# Minibinder design against a Coniochaeta ABM domain-containing protein

## The starting design

The starting design is an 86-residue minibinder that sits along an exposed strand and the neighboring helices of its target, an ABM domain-containing protein from Coniochaeta. Every structure and outcome here is computed, and none is a laboratory measurement.

Target sequence: MAIVDLTAALTLNPGKLKRLLEEFDSISKFVKANEPGVLRYELHRGLPEKNGGADIVIIREIYASEDAQKAHLETPQCQAFIKAMEEEKLCSDVKVVFTATKADLGFASRL

Starting binder sequence: EVLREEGGVRVERTPGTGVYRLTYRLPRTGREVPMHFPVLATISVTVIDPEAGVRVVLRPEGDRLRVTVTYDDDRRRRTRTLEVPR

Predicted structure:
Amino acid sequence: MAIVDLTAALTLNPGKLKRLLEEFDSISKFVKANEPGVLRYELHRGLPEKNGGADIVIIREIYASEDAQKAHLETPQCQAFIKAMEEEKLCSDVKVVFTATKADLGFASRL
Amino acid sequence: EVLREEGGVRVERTPGTGVYRLTYRLPRTGREVPMHFPVLATISVTVIDPEAGVRVVLRPEGDRLRVTVTYDDDRRRRTRTLEVPR
């Protein structure tokens, strides 16, 4: 039962941030309430003025297992998020990077 | 459901949900590197596993999905392209 740790980078089409944030808010509330196998599910909005005008969203996801990630992808709520993203053309690019958690390097937060 | 298995690459789809699983078998060790991902109808998805040295580009093409896997094999950067049904 291996932890699945990934970072998704979404490049947004112009004018689509509000809709993406609304859809993410909806699915993240469902995940928090219903999926204890999802250990981290957070969004960071990139700053276009520091990123060459690119409107980027970073989503950090940690799952307790491969099965937990698969179950998340199979929920109607995740499917609805994907459907909205496609039909409303929210993104022009999606990149997913799988990483390993290195608990003995660095620290997560002082907050 | 196994959609295609060729050259150390196996692509599976869960019926009813559209969740795909790609398994890449590293040629030198035989270790399998699985990943789950959704498939988007119009947007390519790039999936990277730096530890395994694998990059996957999932490009939708109508009712087909083009899967391009780039990996290191014996100090060479190699690319394999498969097409599967969406």

Binder strand 5 pairs with the target strand through backbone hydrogen bonds, T46 with target V94 and V96, and I48 with target V96 and F98. Binder V45 rests against target V94, and binder M35 and V47 meet target F98. On the helical side, binder R21 forms a salt bridge with target E66, H36 hydrogen-bonds to the same glutamate, and V19 and P38 lie against target L73.

Each variant makes replacements in the incumbent, the best binder so far, and is compared with it.

## V19I and H36E

Benchmarked against the incumbent, the V19I and H36E variant ranks lower for predicted binding. In the starting design, binder V19 touches target L73 and E74, while H36 hydrogen-bonds to target E66 and leans on K70. The variant has no reliable placement, so its contacts are unknown. A glutamate beside E66 probably brings charge repulsion, although the larger isoleucine could also contribute. Neither replacement is kept.

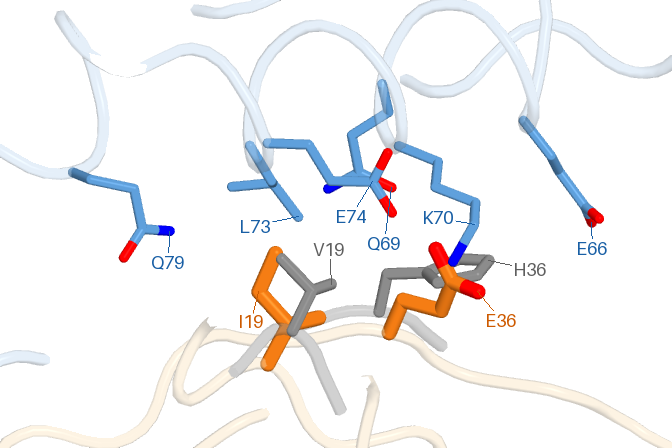
H36E and V19I near target E66, K70, L73 and E74, with old side chains in gray, new ones in orange and target residues in blue. Dashes in these pictures mark polar contacts in a single prediction; the text goes by what most predictions agree on, which may be fewer bonds.

## L40E and I48W

Predicted affinity following L40E and I48W turns out lower. In the incumbent, binder L40 lies against target M85 and E86, and I48 rests on target K95 and V97. The variant cannot be positioned with confidence. The new glutamate may be repelled by E86, or tryptophan may be too bulky for the paired strands. The starting design stays.

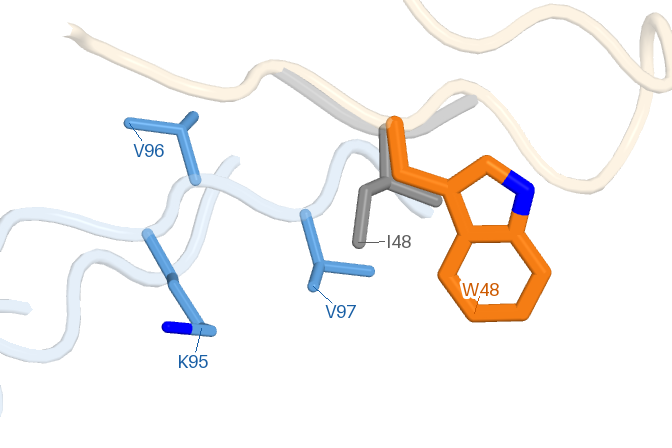
I48W beside target K95, V96 and V97.

## P34E and F37Y

With P34E and F37Y, predicted binding worsens. Binder P34 originally sits against target E66, while F37 only grazes target L73. No dependable binding geometry emerges for the variant. Placing another acid near E66 is a plausible cause, but the loss of proline's rigidity and the added tyrosine hydroxyl are also candidates. Both replacements are dropped.

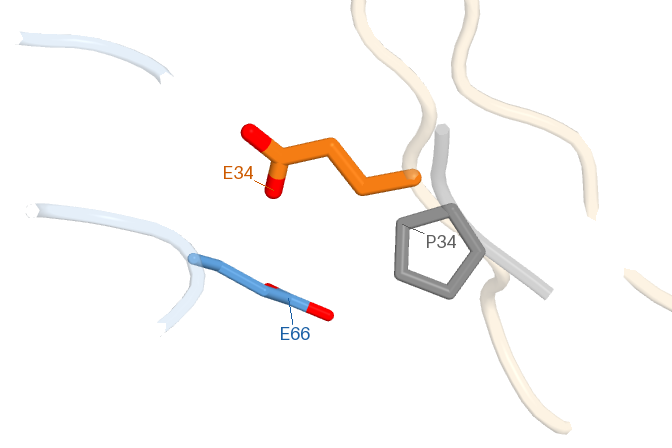
P34E next to target E66.

## G18A and H36R

Against the incumbent, the G18A and H36R variant ranks higher for predicted binding. Arginine turns the histidine's hydrogen bond to target E66 into a salt bridge, keeps the contact with K70, and adds packing against L73 and a backbone hydrogen bond to Q69. Its long nonpolar stem and charged tip appear to suit this mixed surface. Binder A18 brushes target Q79, where glycine had no stable contact.

Nearby, binder T14 gains a hydrogen bond and packing with target E74 as T17 and V19 lose their contact with it. Binder A41 settles against target E86, and L40 leaves target M85. Credit cannot be divided between the replacements, and both enter the incumbent.

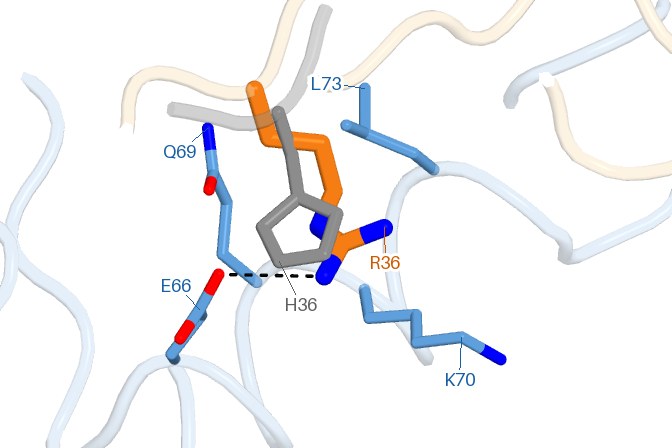
H36R among target E66, Q69, K70 and L73.

## P50V and T81V

Computed affinity after P50V and T81V comes out higher. Binder P50, just past strand 5, rests on target V97. Valine instead touches target T99 and forms a backbone hydrogen bond with F98. Proline has no amide hydrogen to donate, so removing it plausibly lets the strand pairing run further. Binder position 81 has no persistent target contact with either residue, though an effect through the fold remains possible. Both replacements carry forward.

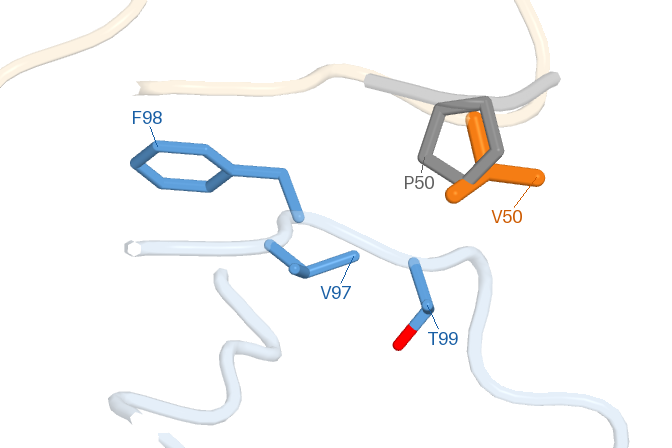
P50V alongside target V97, F98 and T99.

## Y24L

For Y24L, predicted binding improves by a large margin. Neither tyrosine nor leucine at this position in binder strand 3 makes lasting contact with the target, so the contacts do not explain the gain. Leucine may pack better within the binder and steady its binding surface. This variant becomes the incumbent.

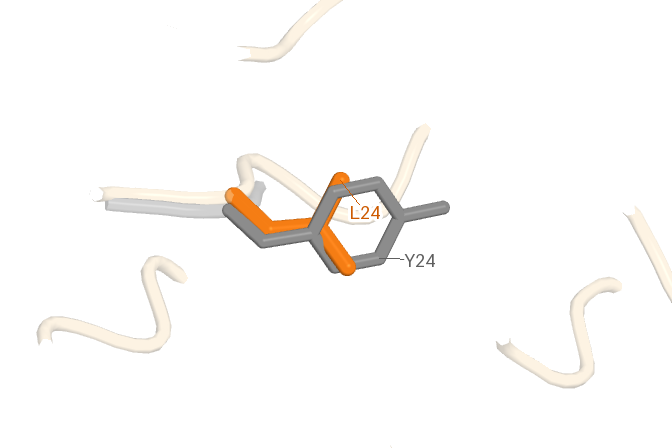
Y24L in the binder, with no target residue near enough to be drawn.

## D49N and E51D

Benchmarked against the incumbent, the D49N and E51D variant ranks about equally for predicted binding. Binder position 49 still lies against target F98, and position 51 against target A100, although binder V47 loses touch with target V96. Neither original acid forms a salt bridge with the target, which may be why neutralizing one and shortening the other matters little. The incumbent keeps D49 and E51.

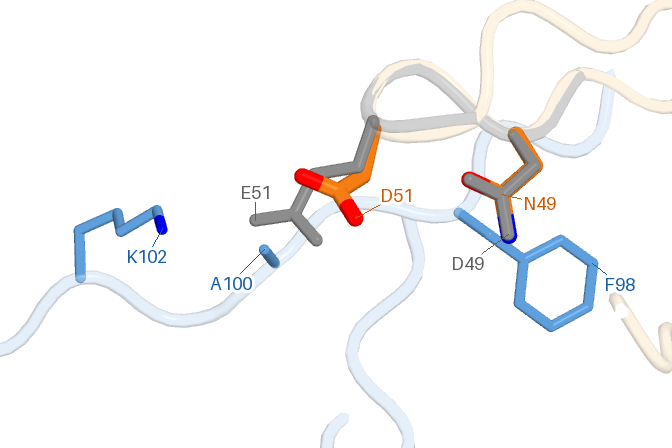
D49N and E51D near target F98, A100 and K102.

## T42W and T46Y

Predicted affinity following T42W and T46Y turns out much lower. Binder T42 only skims target K89, whereas tryptophan presses against both K89 and E86. Y46 keeps threonine's backbone bonds to target V94 and V96 and its packing on K95, and binder I43 gains contact with V94. The added contacts give no account of the loss, though the bulky rings may strain the loop and strand. Neither is adopted.

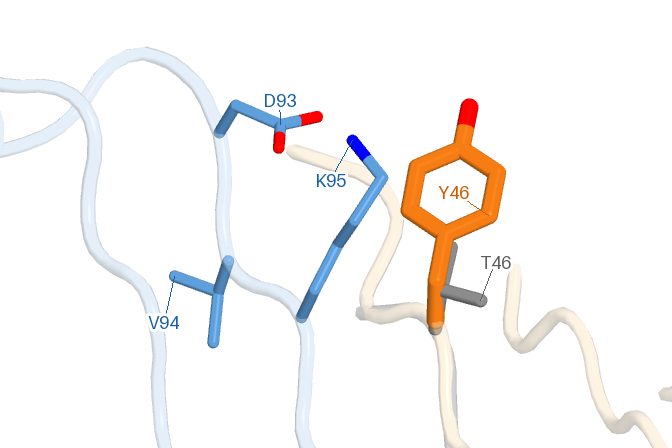
T46Y opposite target D93, V94 and K95.

## R36K and I43P

With R36K and I43P, predicted binding worsens sharply. In the incumbent, binder R36 engages target E66, Q69, K70 and L73, and I43 lies against target C91 and D93. The variant's placement is too uncertain to assign contacts. Lysine preserves the positive charge, while proline restricts the backbone leading into strand 5. That makes proline the likelier cause, but this pair cannot establish it. The incumbent stands.

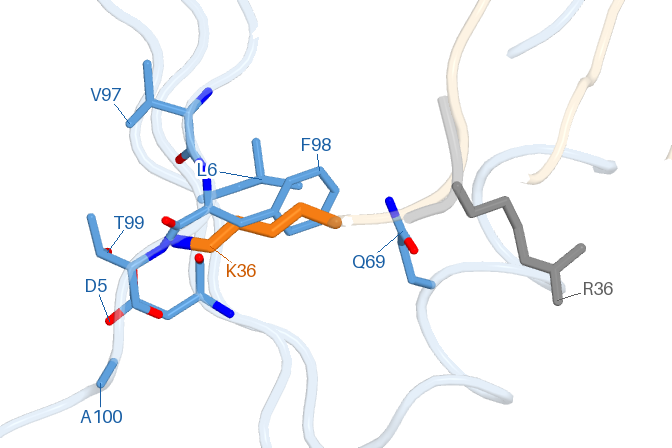
R36K, with the variant overlaid on the incumbent's pose, shown with target residues including Q69, V97 and F98.

## R36L

Set against the incumbent, the R36L variant ranks about level for predicted binding. Leucine gives up the salt bridge to target E66, but retains the backbone hydrogen bond to Q69 and packs against Q69, K70 and L73. The positive charge therefore seems dispensable when a side chain covers this helical patch well. R36 remains in the incumbent.

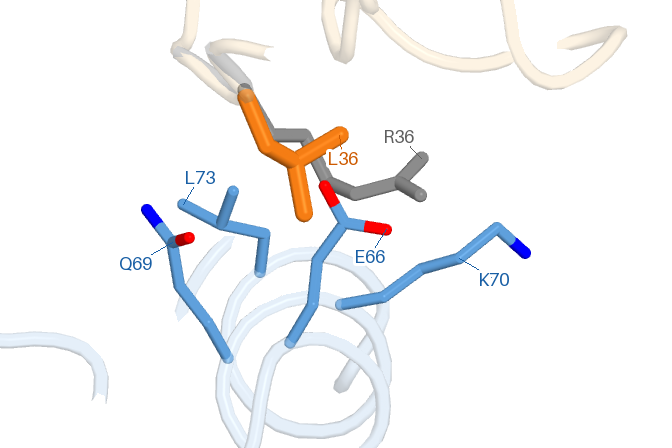
R36L facing target E66, Q69, K70 and L73.

## I43L and V47L

Modelled affinity after I43L and V47L is lower. Binder L43 adds target S92 to the existing contacts with C91 and D93, and L47 meets target V96 and F98 as valine does. Binder F37 and P38 gain contact with target V96 and L73, respectively, while V50 loses target T99. Both replacements remove a beta-branched side chain, one that forks next to the backbone and favors an extended conformation. That may outweigh the extra packing. Neither carries forward.

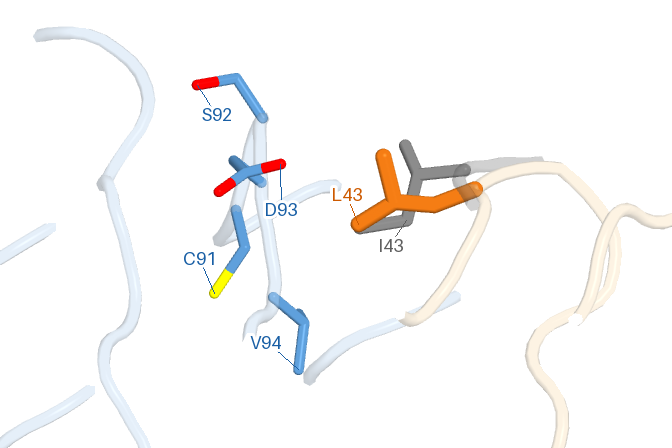
I43L beside target C91, S92, D93 and V94.

## T46A

For T46A, predicted binding worsens. Alanine preserves the backbone hydrogen bonds to target V94 and V96 but loses threonine's contact with K95. It also has a weaker preference for strands, so the cost could come from packing, backbone stability or both. T46 stays.

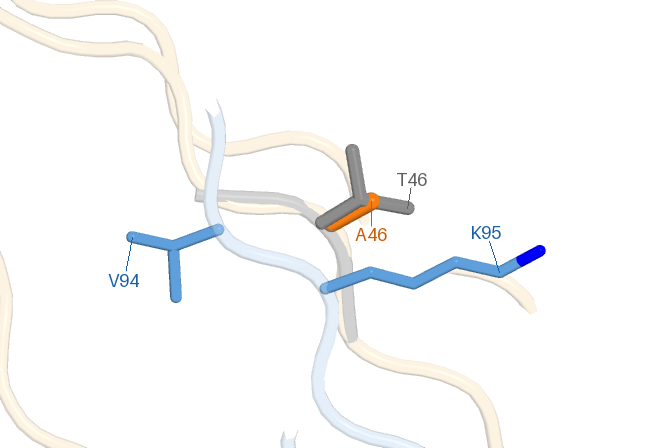
T46A across from target V94 and K95.

## S44H and I48S

Benchmarked against the incumbent, the S44H and I48S variant ranks far lower for predicted binding. Binder S44 only grazes target V94, and histidine touches D93 and V94 just as lightly. S48 keeps the backbone bonds to target V96 and F98 but loses isoleucine's packing on K95 and V97. Binder T46 also loses target K95, and V50 loses T99. Removing this nonpolar cover is the likelier explanation, although histidine's share is unknown. The variant is set aside.

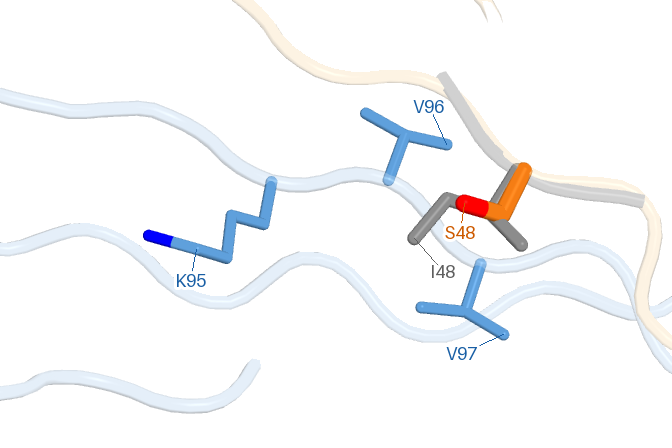
I48S opposite target K95, V96 and V97.

## M35F

Predicted affinity following M35F turns out much lower. Phenylalanine touches target F98 as methionine does, but neighboring contacts disappear: binder V47 with target V96, D49 with F98, and V50 with T99. Flexible methionine can mold itself around F98, whereas a rigid ring may push strand 5 out of position. M35 is retained.

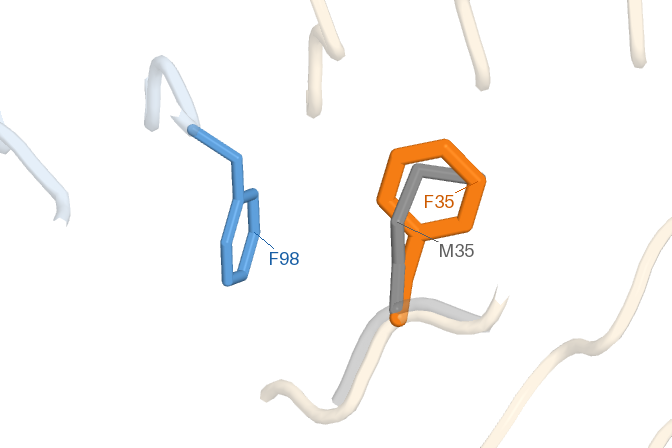
M35F against target F98.

## V50A

With V50A, predicted binding roughly holds. Alanine keeps the backbone hydrogen bond to target F98, while contact with target T99 is lost and binder D49 no longer touches F98. This suggests that position 50 matters more for its backbone than for the size of its side chain. The incumbent keeps V50.

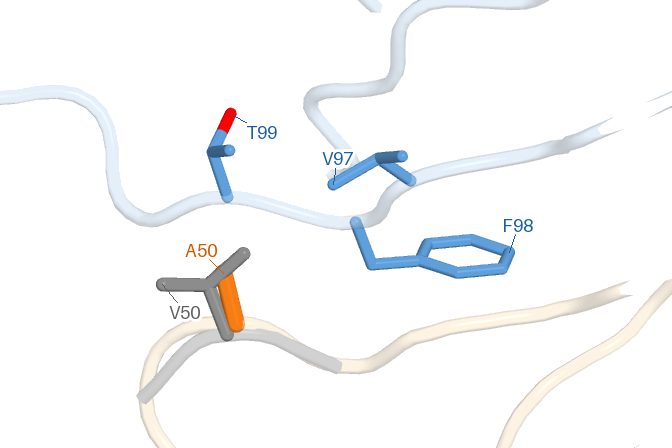
V50A near target V97, F98 and T99.

## T46S

Against the incumbent, the T46S variant ranks lower for predicted binding. Serine retains both the backbone bonds to target V94 and V96 and the contact with K95, so no missing contact explains the drop. Like alanine, it lacks threonine's beta branch, which points to strand preference or a closer fit as threonine's advantage. T46 stays.

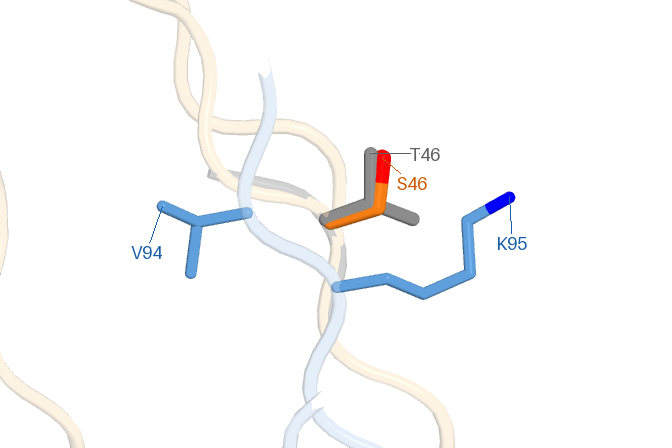
T46S beside target V94 and K95.

## The best design

The best design overall is the Y24L variant, which also carries G18A, H36R, P50V and T81V. Its predicted binding is far better than that of the starting design, and its interface is modelled with confidence.

Final binder sequence: EVLREEGGVRVERTPGTAVYRLTLRLPRTGREVPMRFPVLATISVTVIDVEAGVRVVLRPEGDRLRVTVTYDDDRRRRTRVLEVPR

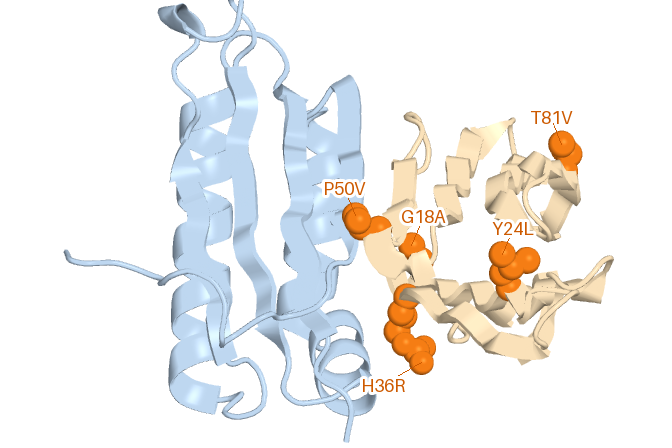
The whole final complex, with the target in pale blue, the binder in pale orange and side chains that differ from the start as orange spheres.

## What this target wants from a binder

The predictions favor a binder strand that pairs with target V94, V96 and F98 and is dressed with compact, beta-branched side chains. Threonine at binder position 46 outranks both alanine and serine. Valine at 47 and isoleucine at 48 also look well suited, though their alternatives appear only in paired replacements. Position 50 seems to need a backbone free to hydrogen-bond with target F98, which valine and alanine both provide. Beside that ring, flexible methionine at binder position 35 is strongly preferred to phenylalanine.

On the helical face, the predictions favor a side chain at binder position 36 that covers target K70 and L73, with arginine and leucine about equal. Binder R21 supplies a salt bridge to target E66 in both the starting and final designs. Away from the interface, leucine at binder position 24 gives a large predicted gain over tyrosine, so the binder's own structure deserves attention too.

With less certainty, because these changes come in pairs, the predictions argue against acids near target E66 and E86, bulky aromatics at binder positions 42, 46 and 48, proline at 43, and a small polar residue at 48. Extra contacts alone do not ensure better predicted binding.